Mutating a nanobody against a Streptomyces FERM domain-containing protein

The starting design is a 126-residue nanobody that lays its CDR3 alongside a strand of the target, a FERM domain-containing protein from Streptomyces.

Target, possibly a single domain of the protein: MPSKFVTPDPQEIVNALGVEPETTGETQTTVNLVDVTGEDLTFSYDAVGQSVTVRWCTPSGKVLLNMFREGAILLRVQEGDGETRLVVEFETGDTSGELRVQVFPEVSITETSLFS

Starting nanobody: EVQLVESGGGLVQAGGSLRLFCAASGFTFDYYLTAWLRQAPGKRREWVADISNDGDIDYADSVKDRFTISRDNAKNTVSLQMNSLKPEDTAIYFCARIVIDIDYGGGYTLTVRRYWGQGTQVTVSS

A model of the two together, with the target as the first chain:
């Protein structure tokens, strides 16, 4: 069966992060993390396109990270060990992986790809 | 094992100067940017200046032409020269570094994270 990108109810994002997700395209949802992190940081996902985008910039406009990744199968909001994070699992034919966007206590972004 | 330590803060009269230093140790990453931020009592943290590892520099409008950020690669330090200080410059000044770390063990892992120092107090009296 083809993979489906399972995403959380938007209320789960509001409950964990205090941020109202916004529809920013036909199928794209964007979480603007500026107020919760103090960073110029946005996270977007597209359940139909099975993709995510992360953009993180300095106040001066320098791009620290601007990534787009396809093959998303699961987005979760997680709280644990004193941290709050968004976690995306990826699966393609040759590659599996994970994106972790830690929002609290500090911003930290980890992307892992494993080749099979 | 990664550490940032600020120094050079203190009490100075308005119109005076201070030089802050940010010493870094344990960094072995491909790219980084070092920034100064400040936090006055009752206010949120405010970006002051940054310098990338390739030397690209930016300043907040409120400090432009009074503050100068610079690097000493041999000493692995970043400094902030603060001239013509005003009482509104009173704050705890923080050094922060954003690094990109890539690990190729059995796959690929990219981490982008920010490290903070503990801060140094700058007080400007009238």
């Amino acid at each position: 069966m083809p993979s489906k990108f399972v995403t959380p109810d938007p209320q789960e994002i509001v409950n964990a992060l205090g941020v109202e997700p916004e529809t920013t395209g036909e199928t794209q949802t964007t979480v603007n993390l500026v107020d919760v992190t103090g960073e110029d940081l946005t996270f977007s996902y597209d359940a139909v396109g099975q993709s995510v985008t992360v953009r993180w910039c300095t106040p001066s406009g320098k791009v620290l990270l601007n990534m787009f990744r396809e093959g998303a199968i699961l987005l979760r909001v997680q709280e644990g060990d004193g941290e709050t994070r968004l976690v995306v699992e990826f699966e393609t034919g040759d590659t599996s992986g994970e994106l972790r966007v830690q929002v609290f206590p500090e911003v930290s972004i980890t992307e892992t790809s494993l080749f099979s | 094992e990664v550490q940032l330590v600020e120094s050079g803060g203190g009490l100075v009269q308005a119109g005076g100067s201070l030089r802050l230093f940010c010493a870094a140790s344990g960094f072995t990453f491909d790219y980084y940017l070092t920034a100064w931020l400040r936090q006055a009592p009752g206010k949120r943290r405010e970006w002051v200046a940054d310098i990338s590892n390739d030397g690209d520099i930016d300043y907040a409008d409120s400090v432009k032409d009074r503050f100068t950020i610079s690097r000493d690669n041999a000493k692995n330090t970043v400094s902030l020269q603060m001239n013509s200080l005003k009482p509104e410059d009173t704050a705890i000044y923080f050094c922060a570094r954003i690094v990109i770390d890539i690990d190729y063990g059995g796959g690929y892992t990219l981490t982008v994270r920010r490290y903070w120092g503990q801060g140094t107090q700058v007080t400007v009296s009238s």

Numbering is sequential along each chain. Nanobody Y108, L110 and V112 form backbone hydrogen bonds with target S113, E111 and I109. In CDR2, D50 and D58 form salt bridges with K62 in a target loop, while CDR3's I98 rests against target L64. Every structure and binding effect here comes from a computer prediction, with nothing measured.

1. Q: What does D50H do in CDR2? A: Predicted affinity decreases sharply. The aspartate hydrogen-bonds to target S60 and pairs with K62, whereas the histidine cannot be placed reliably. Losing the negative charge beside the lysine is a likely cause.

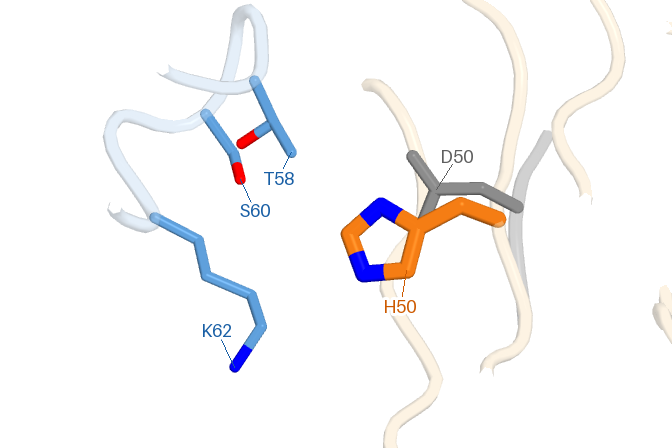
D50H near target T58, S60 and K62, with the old side chain gray, the new one orange and target residues blue. Here and below, any dashes link polar atoms that lie close in one sampled model; the text goes by what most predictions agree on, which may be fewer bonds.

2. Q: How does I98R in CDR3 fare? A: It comes out behind in the prediction. Arginine keeps the contact with target L64 and adds hydrogen bonds to the backbone of V63 and L64. These may not repay the cost of putting a charge against a nonpolar surface.

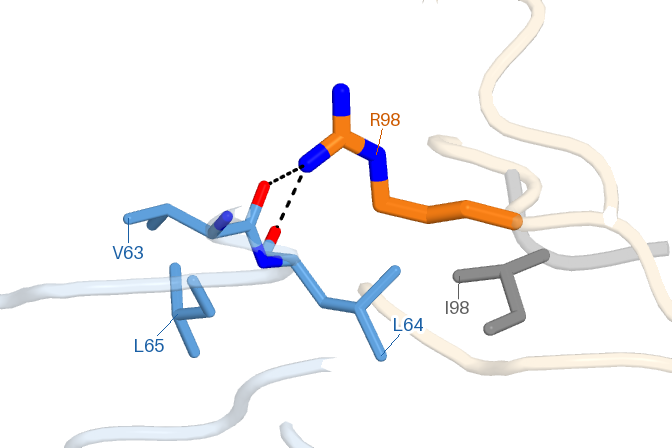
I98R near target V63, L64 and L65.

3. Q: What follows from G107D+T111V in CDR3? A: Predicted affinity increases, and this mutant becomes the working design. Glycine only grazes target S113 and F115, while the aspartate lies against L114. Position 111 brushes target I109 and T110 before and after, and nanobody Y108 gains contact with target E111. Valine may suit the strand-like backbone, but the two effects cannot be separated.

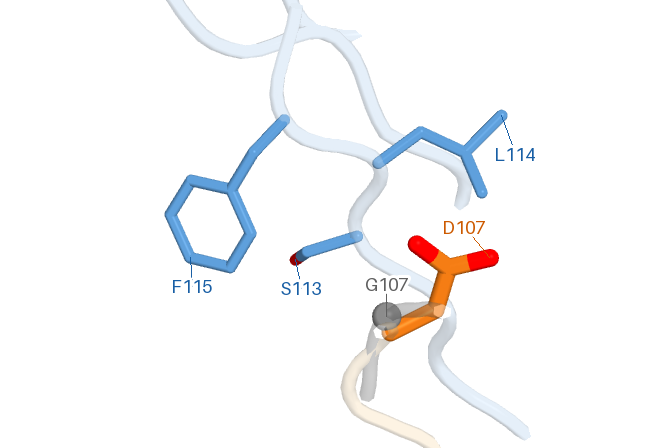
G107D near target S113, L114 and F115.

4. Q: What about I98V? A: The prediction is about level, so the mutation is set aside. The smaller side chain touches target W56 as well as L64, suggesting that either branched, nonpolar residue fits.

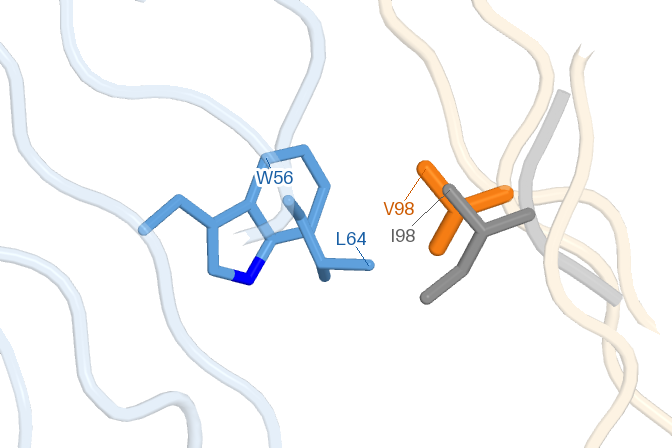
I98V near target W56 and L64.

5. Q: What happens with D50N? A: The mutant comes out far behind in the prediction. Asparagine is close to aspartate in shape but uncharged, and keeps neither the hydrogen bond to target S60 nor the salt bridge to K62. This points to a need for the charge.

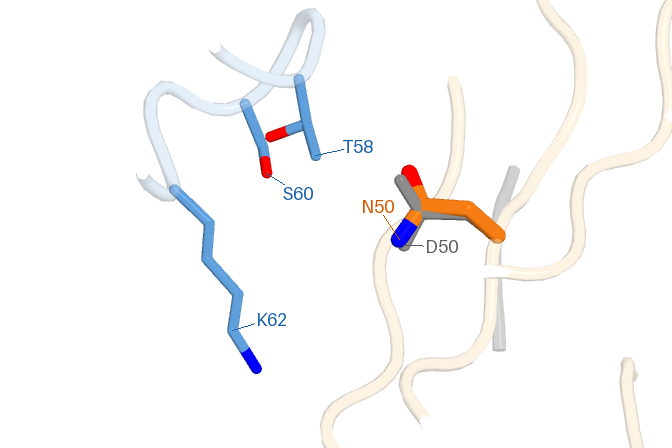
D50N near target T58, S60 and K62.

6. Q: How does T34D in CDR1 compare? A: It comes out ahead in the prediction and joins the working design. Neither residue holds a contact with the target. Nanobody T109 now meets target T112 and nanobody Y108 leaves target E111, but these shifts do not clearly explain the gain.

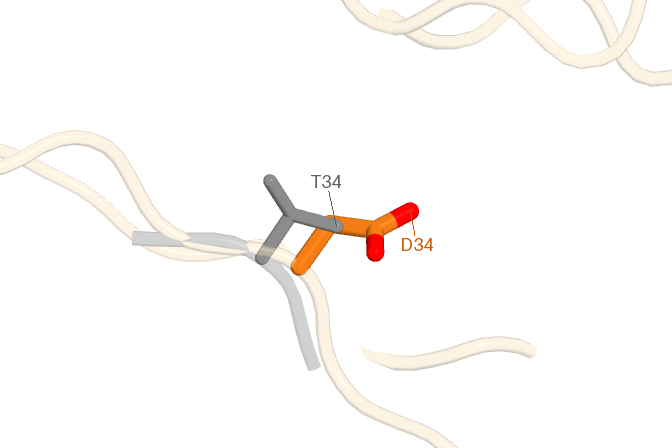
T34D, with no target residue close enough to draw.

7. Q: What does D101N+Y108F do in CDR3? A: Predicted affinity decreases, and the pair is dropped. Position 101 has no lasting target contact in either form. Phenylalanine keeps the backbone bond to target S113 and trades contact with F115 for E111. Either mutation could be responsible.

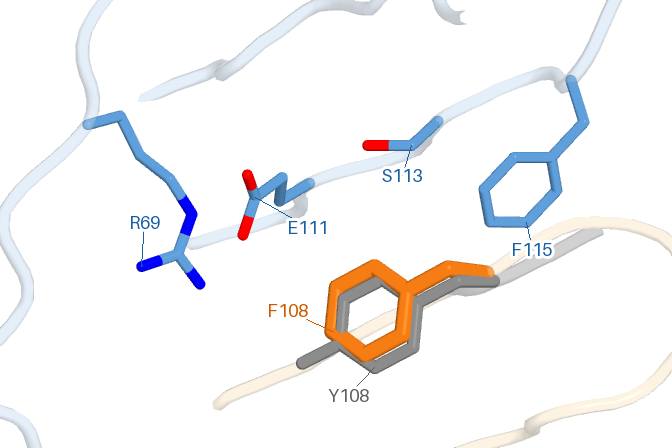
Y108F near target R69, E111, S113 and F115.

8. Q: And I98V+V99T+Y108F? A: Predicted affinity increases, and all three enter the working design. V98 adds contact with target W56, F108 again exchanges target F115 for E111, and position 99 stays off the interface. Nanobody R113 gains a hydrogen bond to target S108, and nanobody R114 meets W56 and pairs with the V107 backbone, although framework W116 loses its bond to target E106. Longer strand pairing may help, but no single mutation can take the credit.

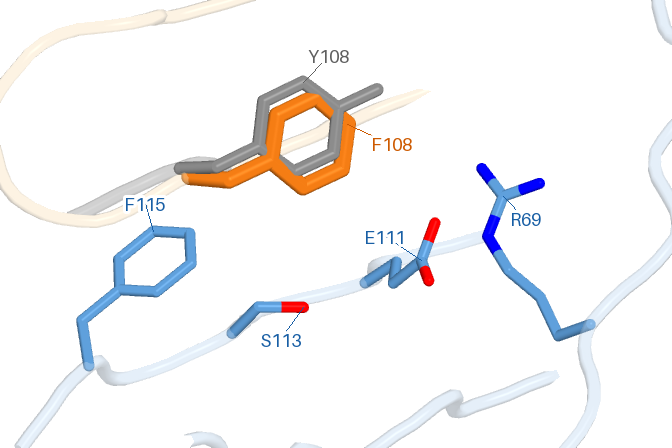
Y108F beside target R69, E111, S113 and F115.

9. Q: What is the effect of N53S in CDR2? A: Predicted affinity is essentially unchanged, and N53 stays. Neither side chain engages the target steadily, which fits the result.

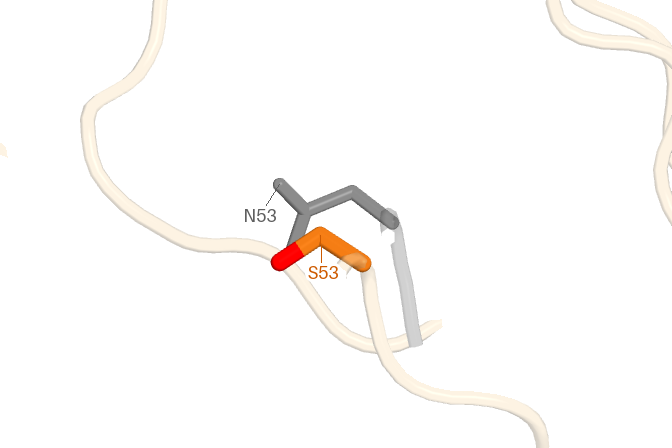
N53S, with no target residue near enough to show.

10. Q: How does D50L+V98L+F108Y fare? A: It falls far behind the working design in the prediction. L50 touches target T58 but gives up the bonds to S60 and K62. L98 still meets target W56 and L64, and Y108 keeps the backbone bond to S113. Given the single mutants at position 50, the lost aspartate is the likeliest cause.

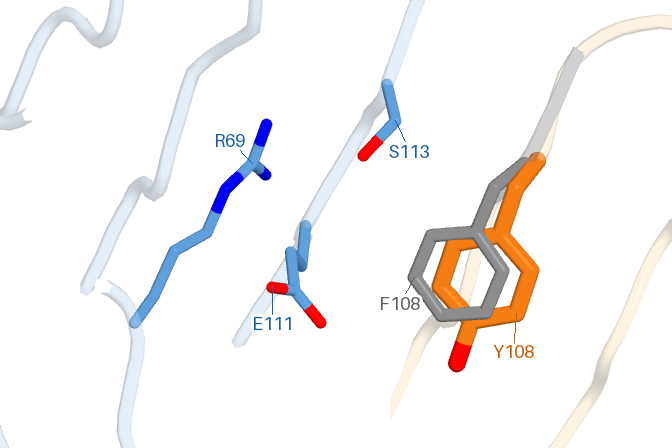
F108Y near target R69, E111 and S113.

11. Q: What comes of D50Y+V98Y+V112W? A: There is a large decrease in predicted affinity. Y98 adds a hydrogen bond to target E39, and W112 leaves target W56 for L65, M67 and I109. Y50 still hydrogen-bonds to target S60, but K62 loses its salt bridges to both nanobody positions 50 and 58. The new contacts apparently cannot replace that charge pairing, and the added bulk may also cost something.

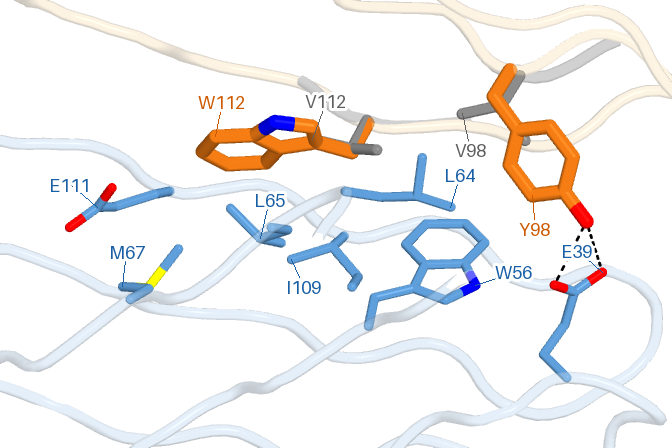
V112W and V98Y near target E39, W56, L64, L65, M67 and I109.

12. Q: Where does N53D+T99V+V111T land? A: It comes out behind in the prediction and is discarded. Positions 53 and 99 remain without steady contacts, and 111 still only skims target I109 and T110. Elsewhere, nanobody V98 loses target W56, F108 loses E111, and R113 loses its bond to S108. The two reversions may subtly reshape CDR3, though N53D could also contribute.

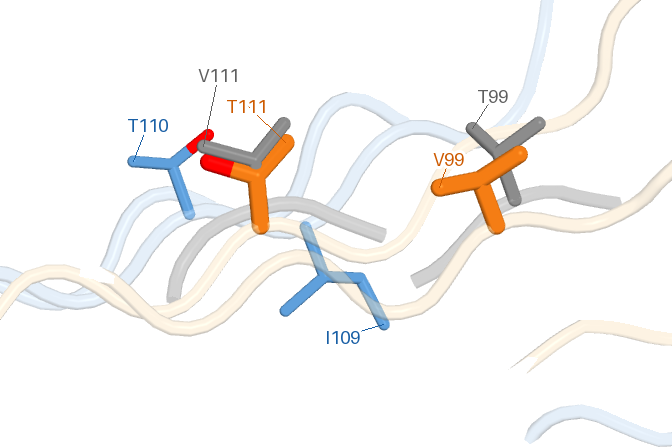
V111T and T99V, with target I109 and T110.

13. Q: What does Y31K do in CDR1? A: Predicted affinity decreases, so Y31 stays. Tyrosine lightly touches target L64, whereas lysine finds no stable partner. Nanobody V98 loses target W56, and R113 and R114 lose their hydrogen bonds to target S108 and V107. The ring may therefore help position CDR3.

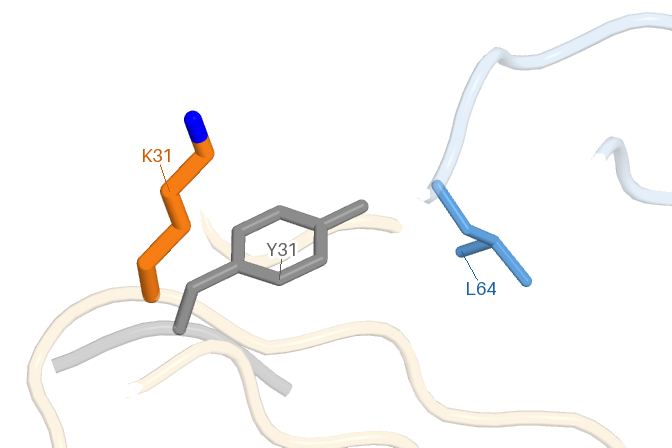
Y31K near target L64.

14. Q: How does D107G+V112M compare? A: It comes out ahead in the prediction and becomes the working design. Methionine keeps valine's contact with target W56 and backbone bond to I109, while reaching L64 and L65 and adding a backbone hydrogen bond to S108. Glycine gives up contact with target L114. A longer, flexible side chain plausibly fills the nonpolar patch better, but V112M is not tested alone.

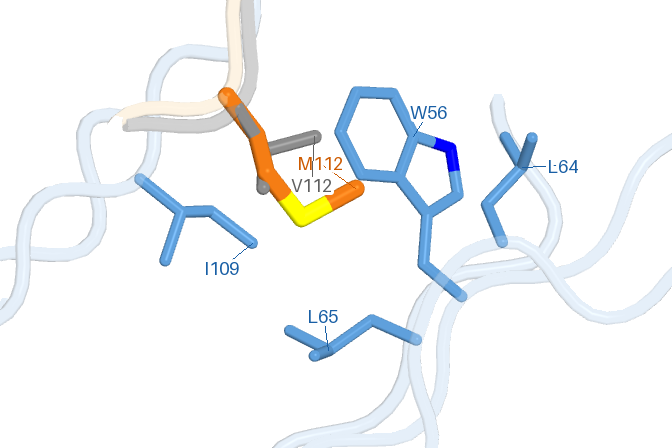
V112M near target W56, L64, L65 and I109.

15. Q: What happens with D50T+G106R+F108L? A: Predicted affinity decreases steeply, leaving the working design as it is. T50 loses the bonds to target S60 and K62. Position 106 only grazes target F115 in either form, and L108 preserves the backbone bond to S113. New salt bridges, from nanobody R44 and D56 to target D35 and K62 respectively, appear unable to make up for the missing D50.

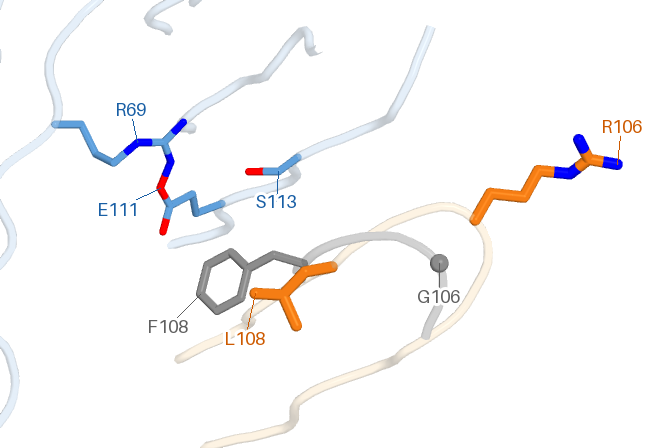
F108L and G106R, with target R69, E111 and S113.

The best design overall is mutant 14, which carries T34D+I98V+V99T+Y108F+T111V+V112M and comes out far ahead of the start in the prediction, with a confidently modelled interface.

Final nanobody: EVQLVESGGGLVQAGGSLRLFCAASGFTFDYYLDAWLRQAPGKRREWVADISNDGDIDYADSVKDRFTISRDNAKNTVSLQMNSLKPEDTAIYFCARVTIDIDYGGGFTLVMRRYWGQGTQVTVSS

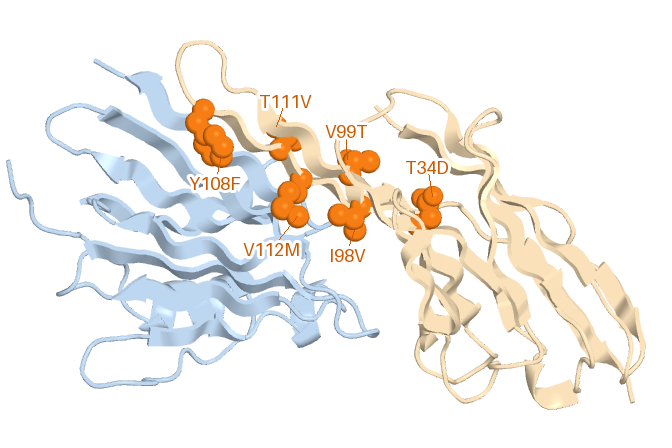
The final complex, with the target pale blue, the nanobody pale orange and side chains that differ from the start as orange spheres.

For this target, the predictions most clearly favor aspartate at nanobody position 50, facing target S60 and K62, with L33, W47, D56 and D58 around the same loop. They also favor a CDR3 whose backbone at 108, 110, 112 and 114 pairs with target S113, E111, I109 and V107, while R114 forms a salt bridge with target E39.

The target's W56, L64 and L65 patch appears to suit moderately sized nonpolar side chains: valine or isoleucine at nanobody 98 and, less certainly, methionine at 112. Nanobody Y31 and D34 are favored despite little or no direct contact.

The changes to avoid are replacing D50, putting arginine at 98 and putting lysine at 31. Extra contacts alone do not ensure higher predicted affinity, especially when the charge pairing between nanobody D50 and target K62 is lost.